Interviewer: A methionine on a helix sits in the middle of this site, with the binder's side chains gathered around it. The target is bacterial small ribosomal subunit protein bS20, and the binder is a nanobody, numbered sequentially along its chain.

The target sequence is: MAHSASAQKRVRQNEKRRMRNRAQRSALRKVVKTTVMTLSGQDAAGAEKQFRLAVKALDQEAARGLIHRNAAARSKSRLAKRLNALKKTAGGK

The starting nanobody is: QLQLVESGGGLVQAGGSMRLSCAASRNVANYALGWHRQAPGKQRELVAKILDTDPDYADSVKGRFTISRDNTKNTVYLQMNSLKVEDTAVYYCAAVDDETLNLYWGQGTQVTVSS

Structure prediction before any mutation:
């Protein structure tokens, strides 16, 4: 029955896509986790650089449909608030 | 829901060494883990962090402190060598959840470096 070869190809292609998406989500999570930890410190310049990397990654993955746009927006907003608070204290006055 | 418990702090002479441990109440293999410290009258500062096996350090402790993790014990460590009086602080364990990105803190352990 020839249908079994075509069905097996579709299963393998779906598995490859799922693994790629999982890897991409994992990479995004790593960038954002690093950013949250960095924003908990006192290095404003390093924190701003890390924040920009996280925003870029969030925007890219939202555009790809890997994450919902509302989830990306909430994450960016929470990170921006943390960065602004850090900049006030780290900058002195 | 995640509990972090620091241990290993205490009194040590300048030039000495000390190892801090932080045990997590659940699996943290996918978490970013780190150590912060707060000296008297100062703001809390990030000392070291580790993502997977990739460590990173504040300039003030590079070459003296080493962060590591043991995922089988859900524990993160801070090995502190060549301690200085300036290292005197409460040391806090921190973890960032992989899924929610929530930041969790331990209650802290006192490290006192005497001259």
């Amino acid at each position: 029955m020839a249908h079994s070869a075509s069905a097996q190809k579709r299963v393998r292609q779906n598995e490859k896509r799922r693994m790629r998406n999982r890897a991409q989500r994992s990479a995004l999570r790593k960038v954002v986790k690093t950013t949250v930890m960095t924003l908990s410190g006192q290095d404003a310049a390093g924190a701003e650089k890390q924040f920009r990397l996280a925003v870029k990654a969030l925007d890219q993955e939202a555009a790809r449909g890997l994450i919902h746009r509302n989830a990306a927006a909430r994450s960016k907003s929470r990170l921006a608030k943390r960065l602004n608070a850090l900049k006030k204290t780290a900058g002195g006055k | 829901q995640l509990q972090l418990v620091e241990s290993g702090g205490g009194l040590v002479q300048a030039g000495g060494s000390m190892r801090l441990s932080c045990a997590a109440s659940r699996n943290v293999a996918n978490y970013a883990l780190g150590w912060h410290r707060q000296a008297p009258g100062k703001q809390r500062e990030l000392v070291a962090k580790i993502l997977d096996t990739d460590p990173d350090y504040a300039d003030s402790v590079k070459g003296r402190f080493t962060i590591s993790r043991d995922n089988t014990k859900n524990t993160v460590y801070l090995q502190m060598n060549s301690l200085k009086v300036e290292d005197t602080a409460v040391y806090y364990c921190a973890a960032v959840d992989d899924e929610t990105l929530n930041l969790y803190w331990g209650q802290g352990t006192q490290v006192t470096v005497s001259s």

How do they meet?

Designer: Every structure and outcome here is a prediction, and none is an experimental finding. That methionine is the target's Met37, and the binder's Leu46, Lys49, Ala94 and Val96 lie against it. Nearby, the target's Lys30 and Lys33 pair with binder aspartates. Each round makes one substitution in the incumbent, the best design so far.

Interviewer: The first round changes Leu103 to Trp in CDR3, where the leucine grazes the target's Ser40 and Arg82. How would that fare against the incumbent?

Designer: It is predicted to fare far worse. No reliable bound arrangement emerges, so there are no new contacts to read. Perhaps the indole is too bulky for this spot.

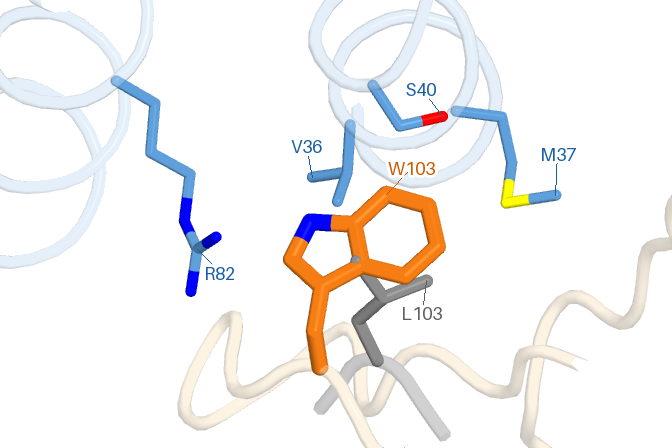
Leu103 to Trp is shown with the old side chain in gray, the new one in orange, and the target's Val36, Met37, Ser40 and Arg82 in blue. Throughout, dashed lines are the polar contacts of just the one model drawn; some don't hold up in repeat predictions, and the text doesn't count them.

Interviewer: Asp98 in CDR3 forms a salt bridge with the target's Lys33. Does Asp98 to Ile strengthen or weaken the complex?

Designer: It greatly weakens the predicted complex, and the binder's placement becomes uncertain. Isoleucine cannot pair with a lysine's positive charge, which suggests that the salt bridge matters.

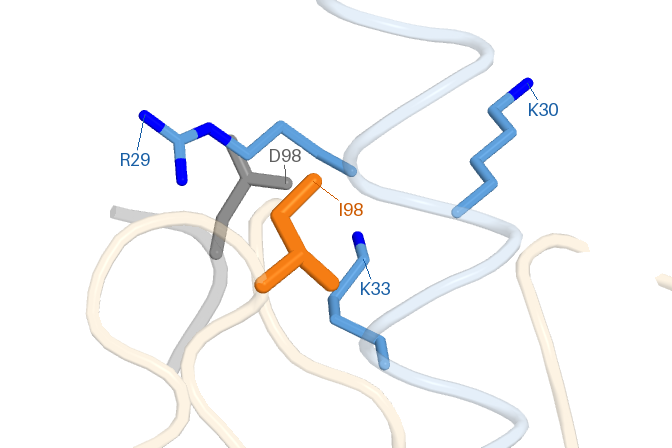
Asp98 to Ile is laid onto the earlier design's pose, beside the target's Arg29, Lys30 and Lys33.

Interviewer: Ala94 in CDR3 rests against the target's Met37. What's the likely effect of Ala94 to Met?

Designer: A loss in predicted binding. The new methionine still meets Met37, and the binder's Leu103 settles against the target's Arg82, but the binder's Leu46 loses Met37. The longer side chain may displace a useful neighbour.

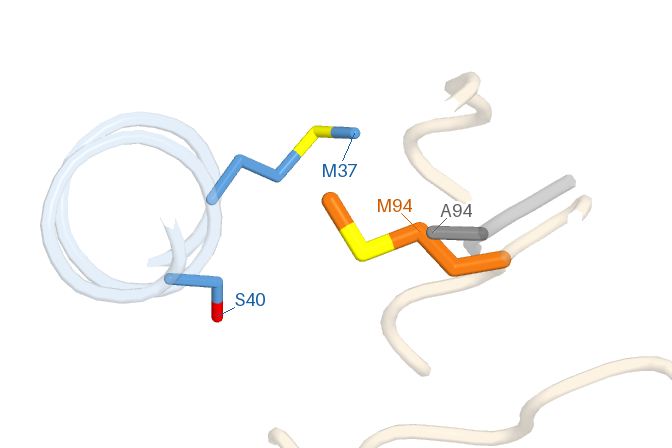
Ala94 to Met is shown with the target's Met37 and Ser40.

Interviewer: Ala32 in CDR1 lies against the target's Lys33. How's binding affected by Ala32 to Ser?

Designer: Very negatively, in the prediction, with no dependable pose. A lysine has a hydrocarbon stem beneath its charged tip, and a hydroxyl pressed against that stem might shed water without finding a hydrogen-bond partner.

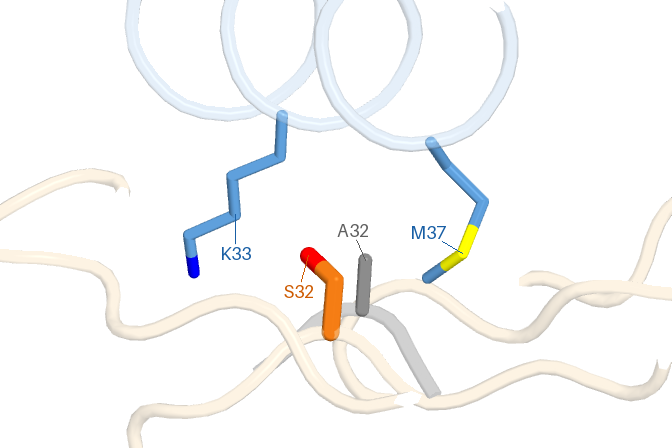
Ala32 to Ser is shown with the target's Lys33 and Met37.

Interviewer: Gly34 in CDR1 only brushes the target's Met37. What's the verdict on Gly34 to Tyr?

Designer: Unfavorable, with much weaker binding expected. The binder finds no convincing seat. Glycine has no side chain, so a ring here probably fills space that Met37 needs.

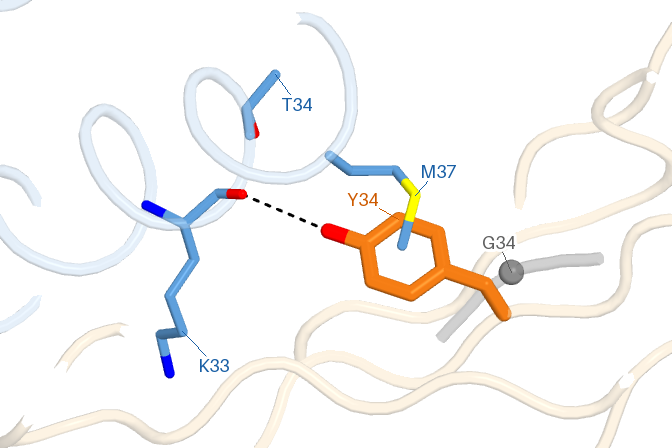
Gly34 to Tyr is shown with the target's Lys33, Thr34 and Met37.

Interviewer: The incumbent is still the starting design, with its Ala32 against the target's Lys33. Would one anticipate Ala32 to Val binding less well?

Designer: No, better binding is predicted, and this becomes the incumbent. Valine keeps Lys33 and also reaches the target's Met37. Elsewhere, the framework's Gln43 now lies against the target's Thr89 and hydrogen-bonds to its backbone. Taken with the serine result, this suggests that the position suits a compact nonpolar group spanning the lysine stem and the methionine.

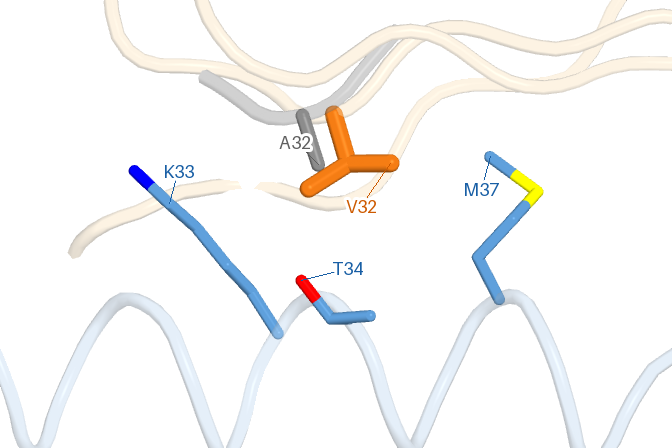
Ala32 to Val is shown with the target's Lys33, Thr34 and Met37.

Interviewer: Val96 in CDR3 nestles among the target's Lys33, Val36 and Met37. Were the new incumbent to carry Val96 to Leu, how would it fare?

Designer: Far worse, by prediction, and without a trustworthy pose. Leucine is also hydrophobic, but it is longer and branches farther from the backbone, so I infer that shape matters here.

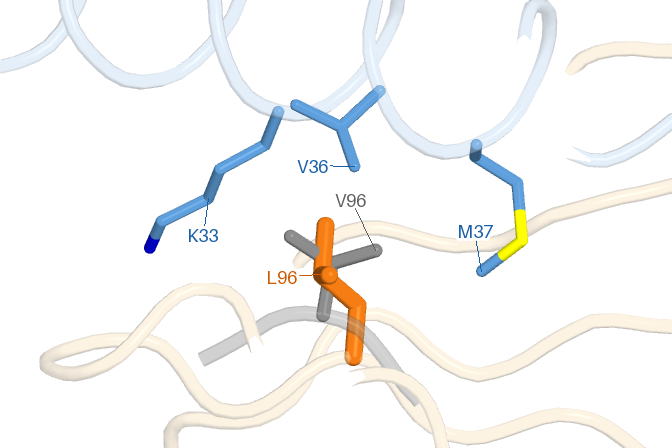
Val96 to Leu is shown with the target's Lys33, Val36 and Met37.

Interviewer: Asn102 in CDR3 hydrogen-bonds to the target's Arg78. Does Asn102 to Gln strengthen or weaken the complex?

Designer: Neither, as modelled, so the incumbent keeps asparagine. Glutamine makes no lasting contact with the target. The lost hydrogen bond may be worth little because water can satisfy both partners instead.

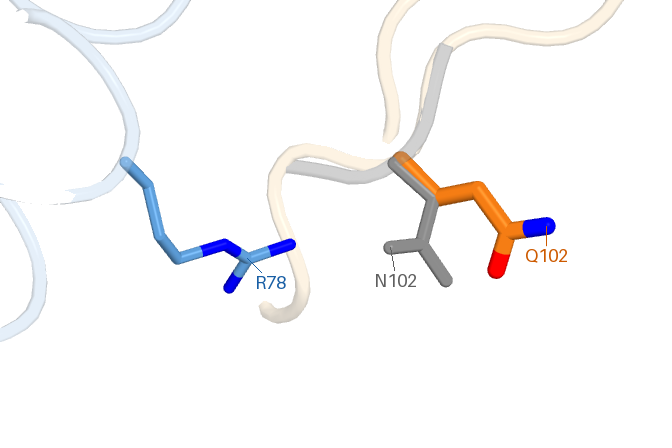
Asn102 to Gln is shown with the target's Arg78.

Interviewer: Asp52 in CDR2 makes a salt bridge with the target's Lys30. What's the likely effect of Asp52 to Trp?

Designer: A loss in binding is expected. Tryptophan merely skims the target's Ser26, Lys30 and Lys33. The binder's Asp54 takes over the pairing with Lys30, but apparently that does not make up for the original bridge.

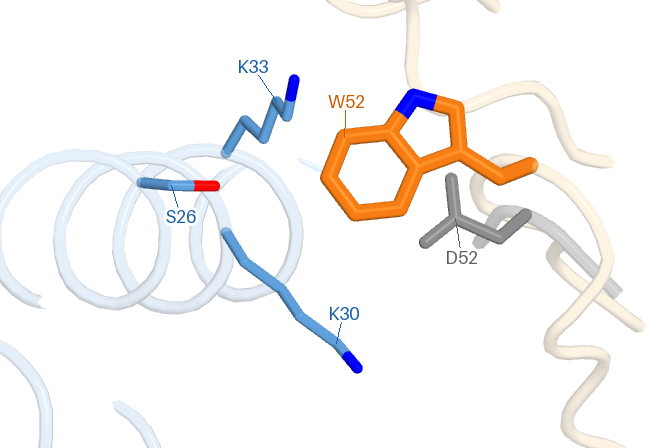
Asp52 to Trp is shown with the target's Ser26, Lys30 and Lys33.

Interviewer: Starting again from that aspartate paired with the target's Lys30, how's binding affected by Asp52 to Arg?

Designer: Negatively, according to the prediction. Arginine holds no consistent contact with the target and brings a positive charge near the lysine. Both replacements remove the carboxylate, which is the simplest explanation for both losses.

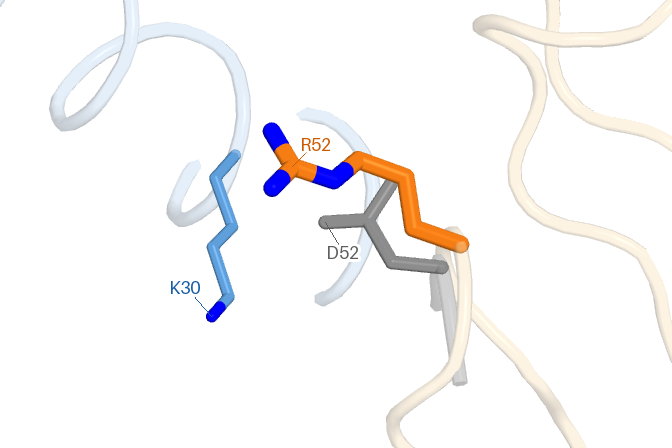
Asp52 to Arg is shown with the target's Lys30.

Interviewer: Back at the binder's Val96, set against the target's Lys33, Val36 and Met37, what's the verdict on Val96 to Asp?

Designer: Strongly unfavorable for predicted binding, with no clear docking arrangement. Despite the nearby lysine, burying a charge against valine and methionine is probably costly. Together with leucine, it suggests that this position needs both the nonpolar character and the shape of valine.

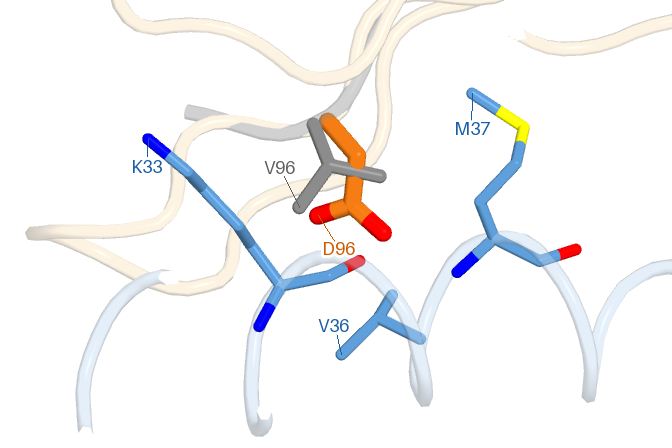
Val96 to Asp is laid onto the earlier design's pose, beside the target's Lys33, Val36 and Met37.

Interviewer: In the incumbent, Lys49 of CDR2 lies along the target's Thr34 and Met37. Would one anticipate weaker binding from Lys49 to Trp?

Designer: Yes, weaker binding is predicted. Tryptophan touches the same residues, and the binder's Leu103 gains contact with the target's Ser40. However, the binder's Gln43 loses both its packing and its hydrogen bond with the target's Thr89. The rigid ring may shift how the whole nanobody sits.

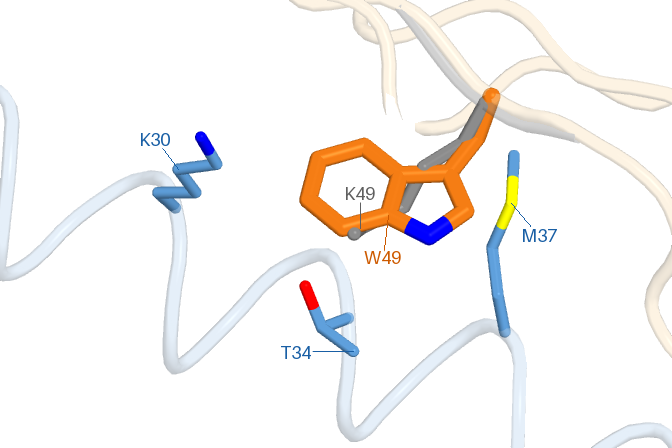
Lys49 to Trp is shown with the old binder laid onto the new pose, beside the target's Lys30, Thr34 and Met37.

Interviewer: The binder's Asn102 still has its hydrogen bond to the target's Arg78. How would Asn102 to Ser fare?

Designer: It is expected to bind on par with the incumbent, which stays. Serine has no stable contact with the target. A longer and a shorter polar residue both give up the bond at no evident cost, so it seems dispensable.

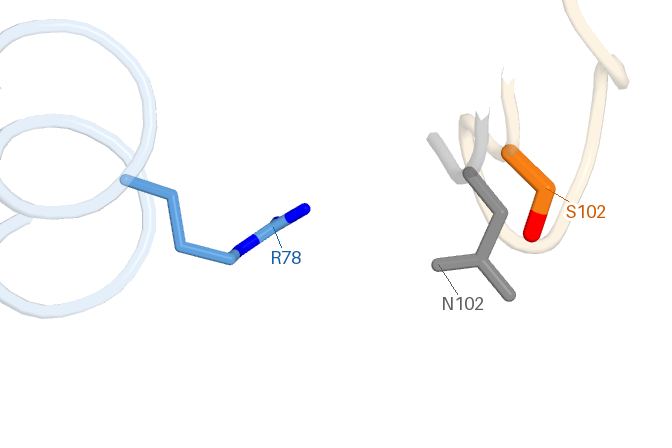
Asn102 to Ser is shown with the target's Arg78.

Interviewer: The binder's Gly34 is just within reach of the target's Met37. Does Gly34 to Asn strengthen or weaken the complex?

Designer: It weakens the modelled complex severely, leaving the pose unresolved. Asparagine is much smaller than tyrosine and still fares badly. There may be little room for a side chain, or the backbone may need glycine's freedom.

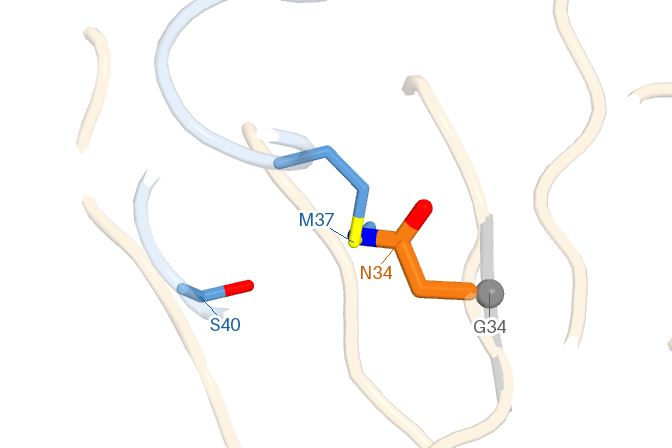
Gly34 to Asn is laid onto the earlier design's pose, beside the target's Met37 and Ser40.

Interviewer: Asp54 in CDR2 has no regular contact with the target in the incumbent. What's the likely effect of Asp54 to Asn?

Designer: A gain in predicted binding, so the incumbent now carries Asn54 along with Val32. The substitution removes a negative charge with little change of shape, but asparagine makes no lasting contact either. The contacts don't explain this gain.

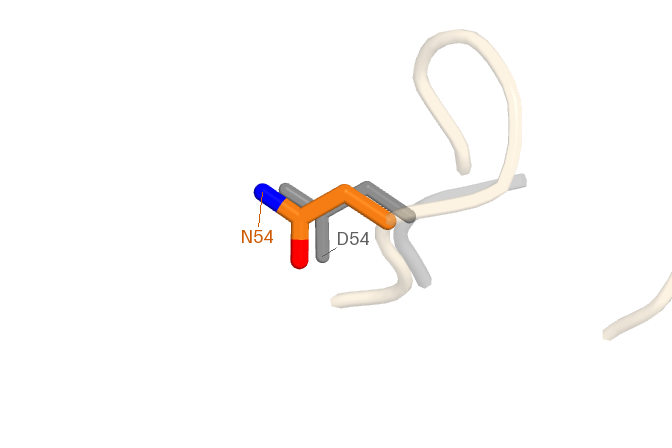
Asp54 to Asn is shown with no target residue close enough to be drawn.

Interviewer: Val28 in CDR1 also lacks a steady partner on the target. How's binding affected by Val28 to Ile?

Designer: It isn't, really, in the prediction, and valine stays. Isoleucine doesn't engage the target either, so its extra carbon presumably has nothing to act on.

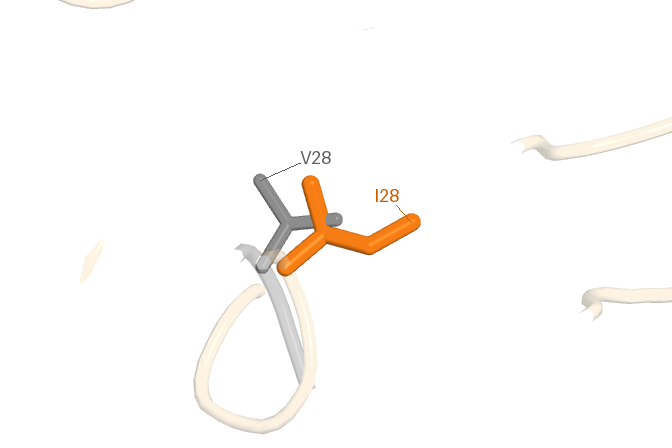
Val28 to Ile is shown with no target residue near enough to appear.

Interviewer: Leu101 in CDR3 leans on the target's Val32 and Lys33. What's the verdict on Leu101 to Ala?

Designer: Favorable, with stronger binding predicted, and it becomes the incumbent. Alanine only lightly touches the target's Val32, Val36 and Arg78, so its own contacts don't account for the gain. Possibly the smaller side chain lets the rest of the loop settle more comfortably.

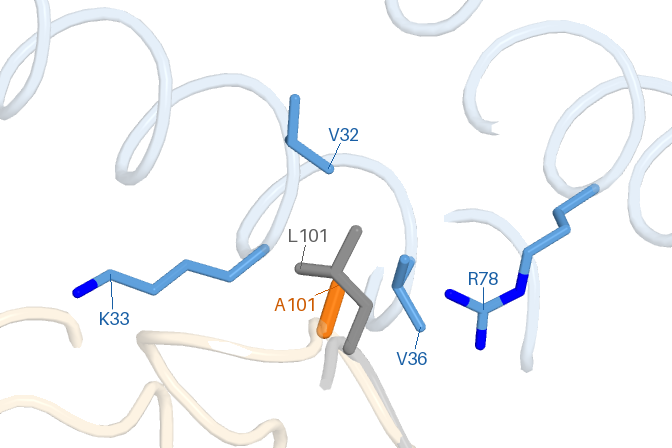
Leu101 to Ala is shown with the target's Val32, Lys33, Val36 and Arg78.

Interviewer: Which design ranks highest overall?

Designer: The one combining Ala32 to Val, Asp54 to Asn and Leu101 to Ala. It is predicted to bind far better than the start, and its interface is modelled with confidence.

Its sequence is: QLQLVESGGGLVQAGGSMRLSCAASRNVANYVLGWHRQAPGKQRELVAKILDTNPDYADSVKGRFTISRDNTKNTVYLQMNSLKVEDTAVYYCAAVDDETANLYWGQGTQVTVSS

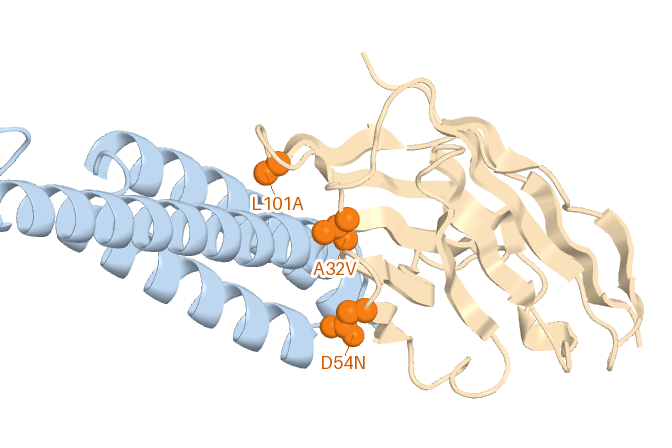
The whole final complex is shown with the target in pale blue, the binder in pale orange and the side chains that differ from the start as orange spheres.

Interviewer: What does this target want from a binder?

Designer: The predictions favor a close, largely nonpolar fit around the target's Met37 and the stem of its Lys33. The binder's Val32 and Val96 touch both, while its Leu46, Lys49 and Ala94 surround the methionine and its Gly34 probably leaves room for it.

Beside that core, they favor aspartates placed to meet positive charges. In the final design, the binder's Asp52 pairs with the target's Lys30, and its Asp98 with the target's Arg29 and Lys33. Placement seems to matter more than overall charge, since neutral asparagine is preferred at binder position 54.

The framework takes part too, with His36 and Trp105 against the target's Ser40, and Gln43 against the target's Gln42 and Thr89, though no substitution tests those positions. In CDR3, the predictions prefer alanine to leucine at 101, accept several polar residues at 102, and prefer leucine to tryptophan at 103, next to the target's Arg82.

They argue against removing the aspartates at binder positions 52 and 98, putting polar groups at 32 or 96, and adding bulk at 34, 49, 94, 96 or 103.